# Mutating a nanobody against an Ignavibacteria T9SS domain protein

The target is the T9SS C-terminal target domain-containing protein from Ignavibacteria.

Target sequence: MNSIFQWFEGGLAVDDENSFAVNDYKLSQNYPNPFNPVTVISYQVPVKGFITLKVYDIIGREVQTLVNEEKAAGKYEIHFDASSLSSGVYFYKILSENYSDIKKMVFLK

Starting nanobody, numbered sequentially along the chain: EVQLVESGGGLVQAGGSLRLSCVASGITFEEYYIAWYRQPPGNERDWVATIVDDLTFYADSVKGRFTVSRDNAKNTLYLQMNSLEPEDTATYYCWDLVGDIWGQGTLVTVSS

Backbone model:
Amino acid sequence: MNSIFQWFEGGLAVDDENSFAVNDYKLSQNYPNPFNPVTVISYQVPVKGFITLKVYDIIGREVQTLVNEEKAAGKYEIHFDASSLSSGVYFYKILSENYSDIKKMVFLK
Amino acid sequence: EVQLVESGGGLVQAGGSLRLSCVASGITFEEYYIAWYRQPPGNERDWVATIVDDLTFYADSVKGRFTVSRDNAKNTLYLQMNSLEPEDTATYYCWDLVGDIWGQGTLVTVSS
Repeated sequence: MNSIFQWFEGGLAVDDENSFAVNDYKLSQNYPNPFNPVTVISYQVPVKGFITLKVYDIIGREVQTLVNEEKAAGKYEIHFDASSLSSGVYFYKILSENYSDIKKMVFLK
Repeated sequence: EVQLVESGGGLVQAGGSLRLSCVASGITFEEYYIAWYRQPPGNERDWVATIVDDLTFYADSVKGRFTVSRDNAKNTLYLQMNSLEPEDTATYYCWDLVGDIWGQGTLVTVSS
């Protein structure tokens, strides 16, 4: 007897860009990582709201602001260029009224 | 929700050693990026050391004298301070980058 149960785990078939059905906030790990000197940082927003997305160094200094504006629901990608920075560990932090998250990225010249 | 509590400060003579502790509650250290800062009397807070995963980073003024470490089982970050100098006198804080949360600090006084 060969019963194969296939059920759709998670149920989330989210389009990576310009999706009309974004159901949760997400801050994705940058790609590539490690990177040199450009990486892509992706995030998604389920409802319209003010978003900040900032890059910090290991001492907590803000290195760059990537987003500081109201964003509609959707998925977003940002290219981050670290060519003016030293090799090292950096953080990127997303903040909104209802969500925050932080990821680590490694820049290797 | 997240709280950081520093301890281990006190009065110590120049050349002495002291170990500070930072205990976190409401979180686990494995997913947080914690740094040590210090604020000398009448001055701004200065960065001292950071630990990220198993990598450590130090301000030039403390390299070779201070060692940061963490014990994830105890949810505790340590700062071992050796060869203390009077200019190391400060209130020492641990700082959580993720939550932007500071502890209340522990005073270290180094006498000559």

Every structure and binding outcome here comes from computation, with nothing measured.

## Tyr33 to Asn, Leu97 to Ala and Asp100 to Asn

The variant containing Tyr33 to Asn, Leu97 to Ala and Asp100 to Asn is predicted to bind more loosely than the starting nanobody, which remains the reference, meaning the best design so far.

In the reference, Tyr33 in the binder's CDR1 loop and Leu97 in CDR3 both rest against target Phe91 and Ile102, while binder Asp100 grazes target Lys93. The variant has no reliable modelled pose. Smaller side chains may leave that hydrophobic patch uncovered, but the three effects cannot be separated.

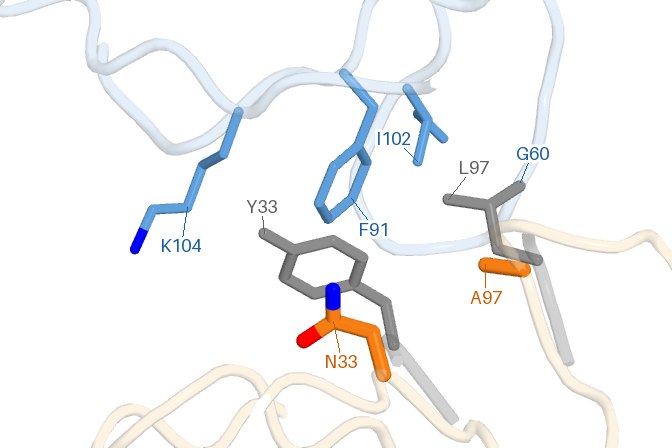
Leu97 to Ala and Tyr33 to Asn are overlaid on the earlier pose near target Phe91 and Ile102, with old side chains gray, new ones orange and target residues blue. In every panel, a dashed line is a polar contact in that particular model; the text goes by what most predictions agree on, which may be fewer bonds.

## Tyr32 to Pro and Tyr33 to Phe

In the computational screen, Tyr32 to Pro with Tyr33 to Phe is predicted to leave binding about the same, so neither is carried forward.

Binder position 32 has no stable target contact with either residue. Phe33 lacks tyrosine's hydroxyl but keeps an aromatic ring against target Phe91 and Ile102. Elsewhere, binder Leu55 gains contact with target Lys104 and binder Leu97 loses contact with target Ile102, changes that may offset each other.

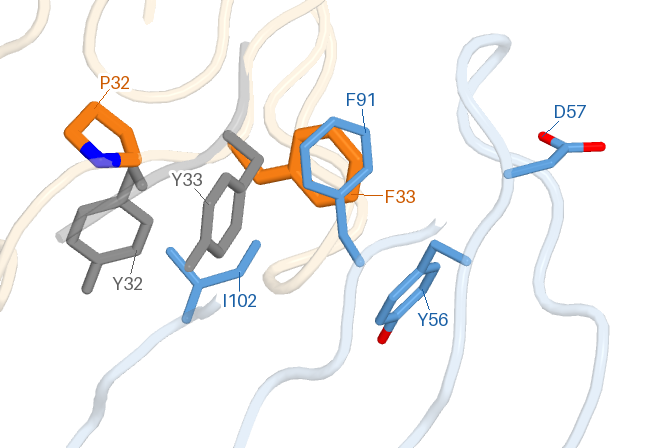
Tyr33 to Phe and Tyr32 to Pro appear in the new pose with target Tyr56, Asp57, Phe91 and Ile102.

## Tyr33 to Val, Thr50 to Gln and Val52 to Tyr

With Tyr33 to Val, Thr50 to Gln and Val52 to Tyr, the binder likely ranks below the reference.

In the reference's CDR2, Thr50 hydrogen bonds to the backbone of target Ile58, and Val52 sits against target Phe91. A longer glutamine may misplace that bond, tyrosine may crowd position 52, and valine offers less surface at 33. These remain guesses, since the variant cannot be placed with confidence.

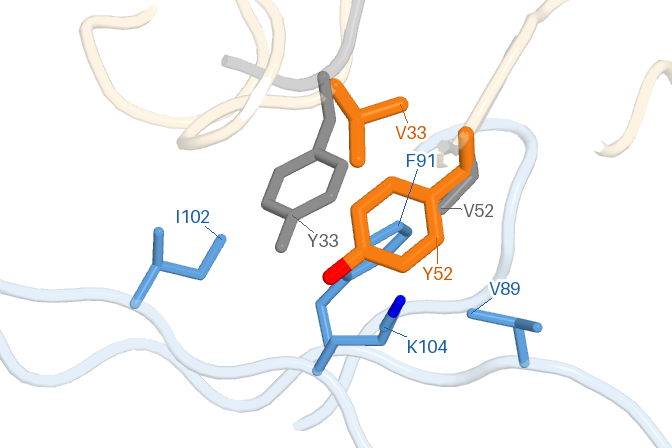
Tyr33 to Val and Val52 to Tyr are overlaid on the earlier pose near target Val89, Phe91, Ile102 and Lys104.

## Val52 to Ser

Once Val52 is changed to Ser, the predicted interaction with the target is undermined.

Valine presents a branched, nonpolar surface to the ring of target Phe91, whereas serine is smaller and polar. No dependable pose emerges, but this single mutation suggests that hydrophobic contact at binder position 52 matters.

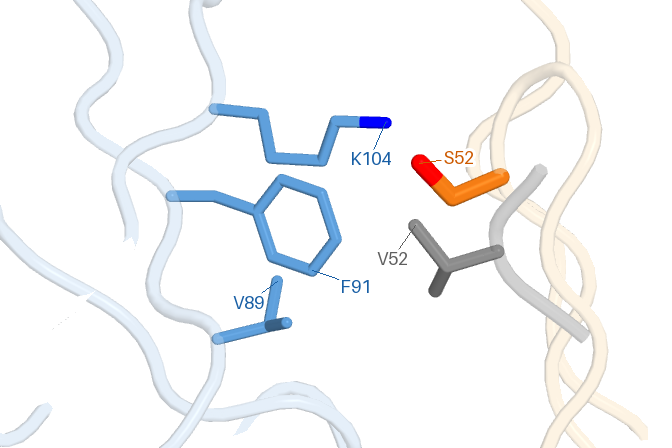
Val52 to Ser is shown with target Val89, Phe91 and Lys104.

## Asp53 to Ser, Leu97 to Met and Val98 to Leu

If the binder takes on Asp53 to Ser, Leu97 to Met and Val98 to Leu, its engagement with the target is expected to improve. This variant becomes the reference.

Ser53 gives up aspartate's salt bridge to target Lys104 and only brushes that residue. Met97 keeps the contact with target Phe91, loses Ile102 and makes a backbone hydrogen bond to target Lys93, as binder Val98 did before. Leu98 lies along target Ser100, Asp101 and Ile102, and binder Tyr33 now also reaches target Lys103. Broader packing along this stretch may outweigh the lost salt bridge, though no single mutation can take the credit.

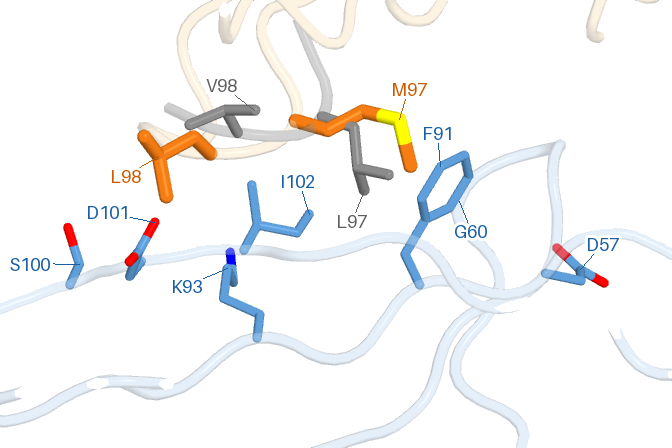
Leu97 to Met and Val98 to Leu are shown with target Phe91, Lys93, Ser100, Asp101 and Ile102.

## Phe57 to Val, Trp95 to Gln and Leu98 to Gly

The sequence containing Phe57 to Val, Trp95 to Gln and Leu98 to Gly is predicted to bind far more loosely than the reference.

Binder Phe57 normally covers target Ile58 and Val89, and binder Trp95 lies on target Gly60, where the absence of a side chain lets a ring approach the backbone. Removing both rings and the Leu98 side chain probably strips packing from several places at once. No convincing pose remains.

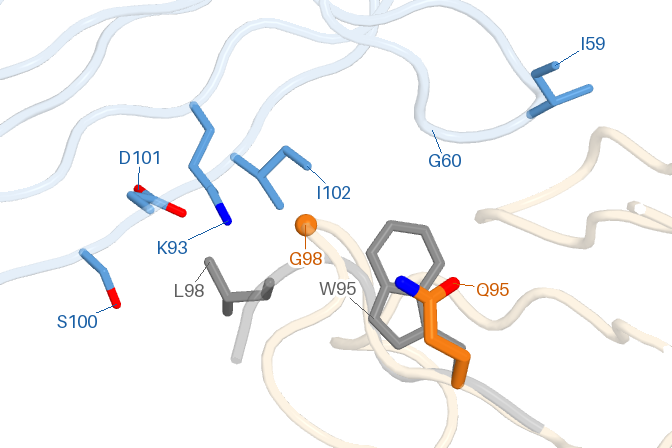
Leu98 to Gly and Trp95 to Gln are overlaid on the earlier pose near target Gly60, Ser100, Asp101 and Ile102.

## Tyr32 to Pro

On its own, Tyr32 to Pro is predicted in the screen to strengthen binding, and it joins the reference.

Neither residue makes lasting contact with the target, so the contacts do not explain the gain. Proline may restrict CDR1 to a useful shape. Its earlier, neutral appearance came alongside Tyr33 to Phe and in a different background, either of which could have masked a benefit.

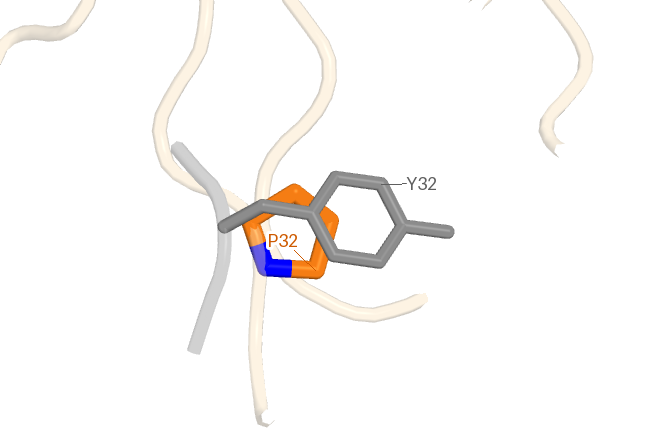
Tyr32 to Pro is shown with no target residue close enough to draw.

## Glu31 to Leu

With Glu31 to Leu, the nanobody likely ranks below the reference as a binder.

Glu31 in CDR1 only skims target Lys104. Leucine makes no consistent target contact, and binder Val52 also loses the contact it has with Lys104 in the reference. Glutamate may offer a loose electrostatic attraction, or simply suit this loop better than a hydrophobic residue does.

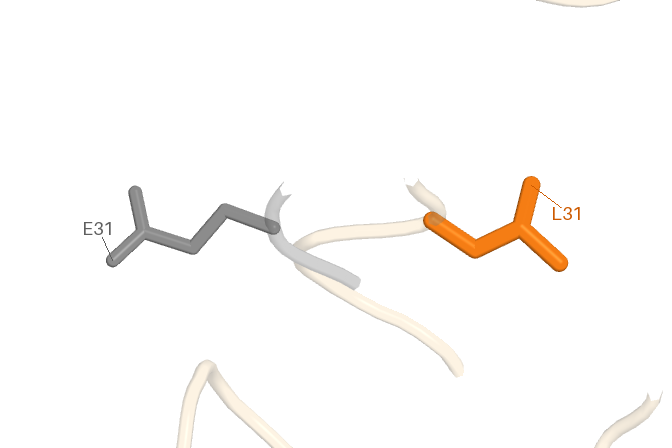
Glu31 to Leu appears in the new pose, with no target residue near enough to include.

## Ser53 to Phe, Phe57 to Trp and Trp95 to Phe

Once Ser53 to Phe, Phe57 to Trp and Trp95 to Phe are made, the modelled interaction is severely undermined.

In the current reference, Ser53 hydrogen bonds to target Lys104, which a phenylalanine side chain cannot do. Binder Trp57 may be too bulky against target Ile58 and Val89, and binder Phe95 may cover target Gly60 less well. Without a trustworthy pose, the blame cannot be divided.

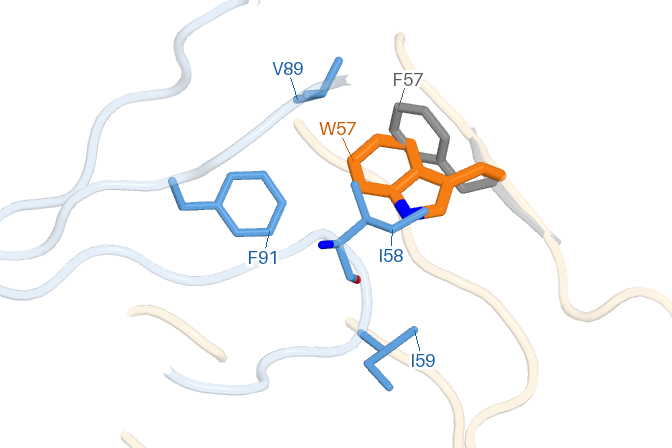
Phe57 to Trp is overlaid on the earlier pose near target Ile58, Ile59, Val89 and Phe91.

## Glu31 to Gly, Tyr33 to Leu and Phe57 to Tyr

If the binder takes on Glu31 to Gly, Tyr33 to Leu and Phe57 to Tyr, its engagement is expected to be greatly impaired.

The reference's Tyr33 touches target Phe91, Ile102 and Lys103 and hydrogen bonds to the backbone of Lys104. Leucine has neither its ring nor its hydroxyl. Glycine may also loosen CDR1, and binder Tyr57 would bring a polar group toward hydrophobic target Ile58 and Val89. The variant's placement is too uncertain to choose among these explanations.

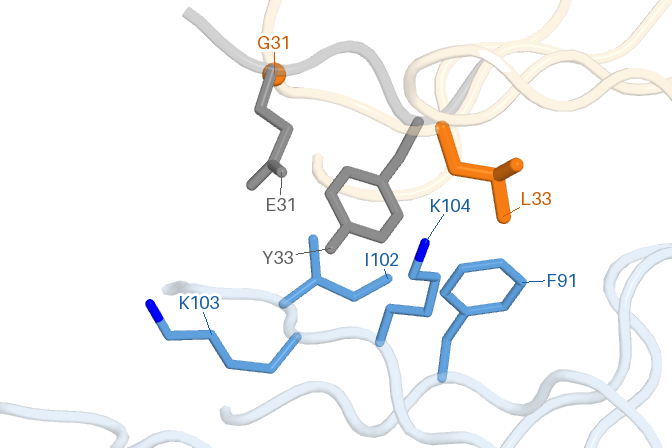
Tyr33 to Leu and Glu31 to Gly are shown with target Phe91, Ile102, Lys103 and Lys104.

## Tyr33 to Phe and Asp100 to Asn

The variant containing Tyr33 to Phe and Asp100 to Asn is computed to bind far more loosely.

Phe33 retains only target Ile102, losing Phe91, Lys103 and the hydrogen bond to the Lys104 backbone. Binder Asn100 loses aspartate's faint contact with target Lys93. The losses spread: binder Val52 leaves target Lys104, Met97 drops its bond to target Lys93, and Leu98 leaves target Ser100.

The missing hydroxyl is a tempting explanation, but Phe33 was tolerated earlier, when Tyr33 had no such hydrogen bond to lose. The hydroxyl may matter only in this background, or the lost charge at binder position 100 may be responsible.

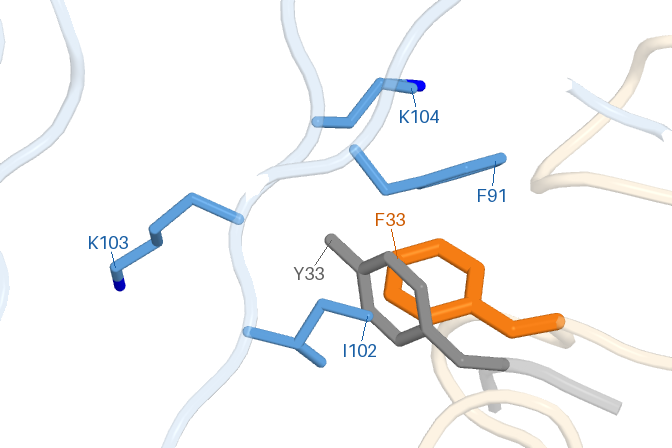
Tyr33 to Phe is shown with target Phe91, Ile102, Lys103 and Lys104.

## Val52 to Ile and Leu98 to Glu

In the computational screen, Val52 to Ile with Leu98 to Glu is predicted to strengthen binding greatly. Both mutations enter the reference.

Ile52 keeps valine's contacts with target Phe91 and Lys104 and, being slightly longer, also reaches target Ile58. That fits the earlier hint that this position favors a branched hydrophobic residue.

Glu98 stays against target Ile102 and makes a backbone hydrogen bond to target Lys93, replacing leucine's packing on Lys93, Ser100 and Asp101. Its negative charge sits near that of target Asp101, which is normally unfavorable, though the nearby lysine may compensate. Neither mutation is tested alone, so the gain belongs to the pair.

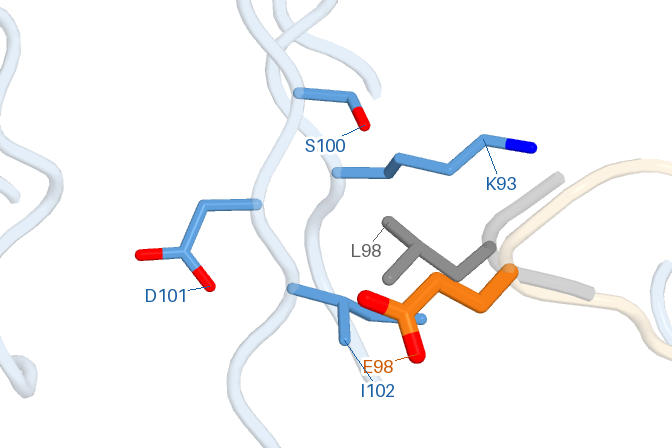
Leu98 to Glu is shown with target Lys93, Ser100, Asp101 and Ile102.

## Thr50 to Gln and Leu55 to Met

With Thr50 to Gln and Leu55 to Met, the binder likely ranks far below the reference.

Binder Thr50 both nestles against target Ile58 and hydrogen bonds to its backbone, while binder Leu55 leans on target Lys104. Both replacements are longer and more flexible, and may fit these close contacts poorly. The prediction settles on no clear arrangement.

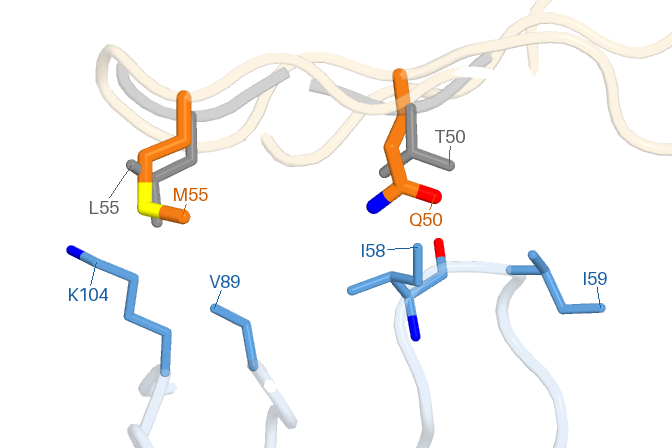
Leu55 to Met and Thr50 to Gln are overlaid on the earlier pose near target Ile58, Ile59, Val89 and Lys104.

## Glu31 to Leu, alongside Ile52 and Glu98

Once Glu31 to Leu is made in this newer reference, the predicted interaction is badly undermined.

Here Glu31 has no persistent target contact and the variant has no reliable pose, so contacts cannot account for the loss. Leucine fares worse in both backgrounds, which suggests an indirect role for glutamate through charge or loop shape.

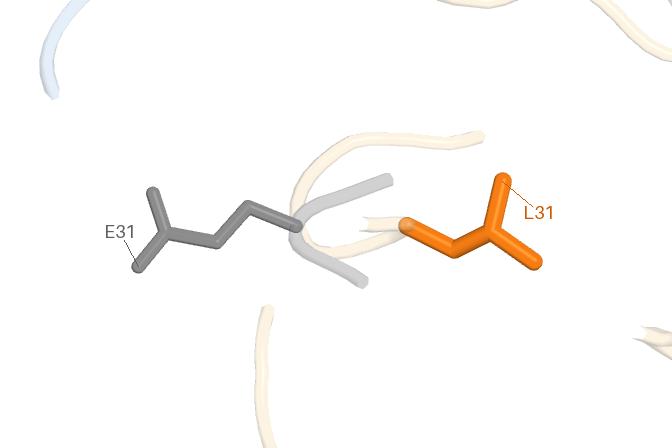
Glu31 to Leu is shown with no target residue in drawing range.

## Leu55 to Arg

If the binder takes on Leu55 to Arg, its engagement is expected to be sharply impaired.

Leucine rests against target Lys104, whose long hydrocarbon stem can suit a nonpolar partner. Arginine would put a positive charge beside the lysine's own. Repulsion is a plausible cause, although there is no firm pose to confirm it.

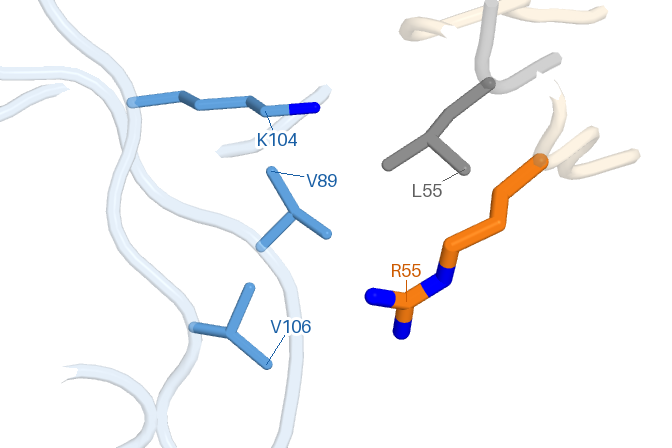
Leu55 to Arg is shown with target Val89, Lys104 and Val106.

## Thr50 to Ile

The sequence containing Thr50 to Ile is predicted to bind much more loosely, and the reference stands.

Isoleucine keeps threonine's branching but is larger and has no hydroxyl to offer the backbone of target Ile58. Its pose is unresolved. Together with the two Gln50 variants, this suggests that the position needs both small size and hydrogen bonding.

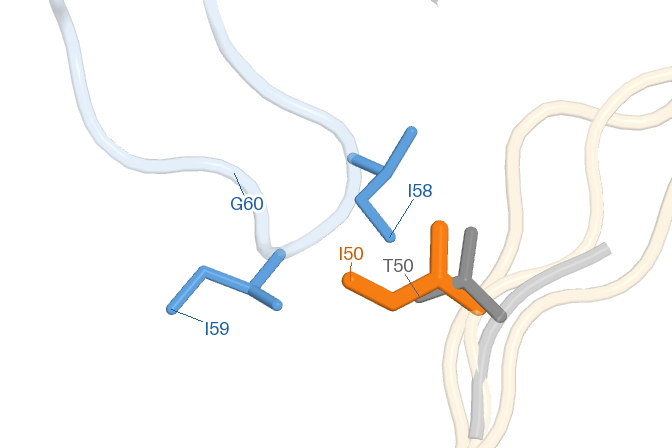
Thr50 to Ile is overlaid on the earlier pose near target Ile58, Ile59 and Gly60.

## The final design

The best design carries Tyr32 to Pro, Val52 to Ile, Asp53 to Ser, Leu97 to Met and Val98 to Glu, the last by way of leucine. It is predicted to bind far better than the starting nanobody, with a confidently modelled interface.

Final sequence: EVQLVESGGGLVQAGGSLRLSCVASGITFEEPYIAWYRQPPGNERDWVATIISDLTFYADSVKGRFTVSRDNAKNTLYLQMNSLEPEDTATYYCWDMEGDIWGQGTLVTVSS

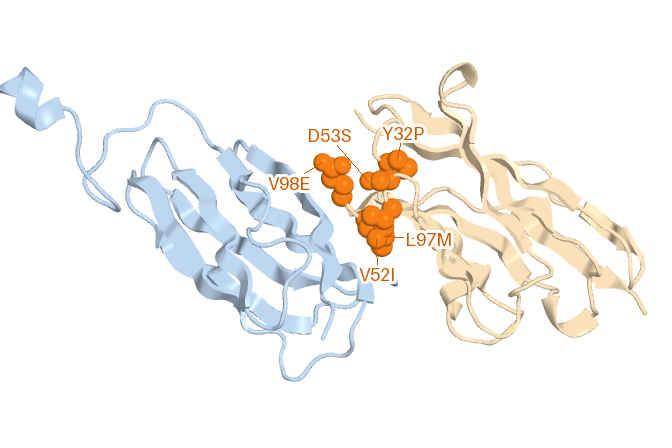
The final complex shows the target in pale blue and the binder in pale orange, with side chains that differ from the start as orange spheres.

## What this target wants from a binder

The predictions favor close hydrophobic cover of target Ile58, Val89, Phe91 and Ile102. The binder supplies it with aromatic Tyr33 and Phe57, branched Ile52 and flexible Met97. Around the target's Ile58 to Gly60 loop, binder Trp95 and framework Trp47 add large rings, while framework Tyr37 hydrogen bonds to the backbone of target Ile59. Neither framework position was varied.

The favored design also has well-placed hydrogen bonds: small Thr50 to the target Ile58 backbone, Tyr33 to the target Lys104 backbone, Ser53 to that same lysine, and backbone bonds from Met97 and Glu98 to target Lys93. Nonpolar Leu55 suits its place beside target Lys104, and binder Glu31 and Pro32 are preferred despite lacking steady contacts.

The predictions argue against serine at 52, isoleucine at 50, arginine at 55 and leucine at 31. Less directly, because those mutations came in groups, they also discourage glutamine at 50 and replacing the aromatic residues at 33, 57 and 95.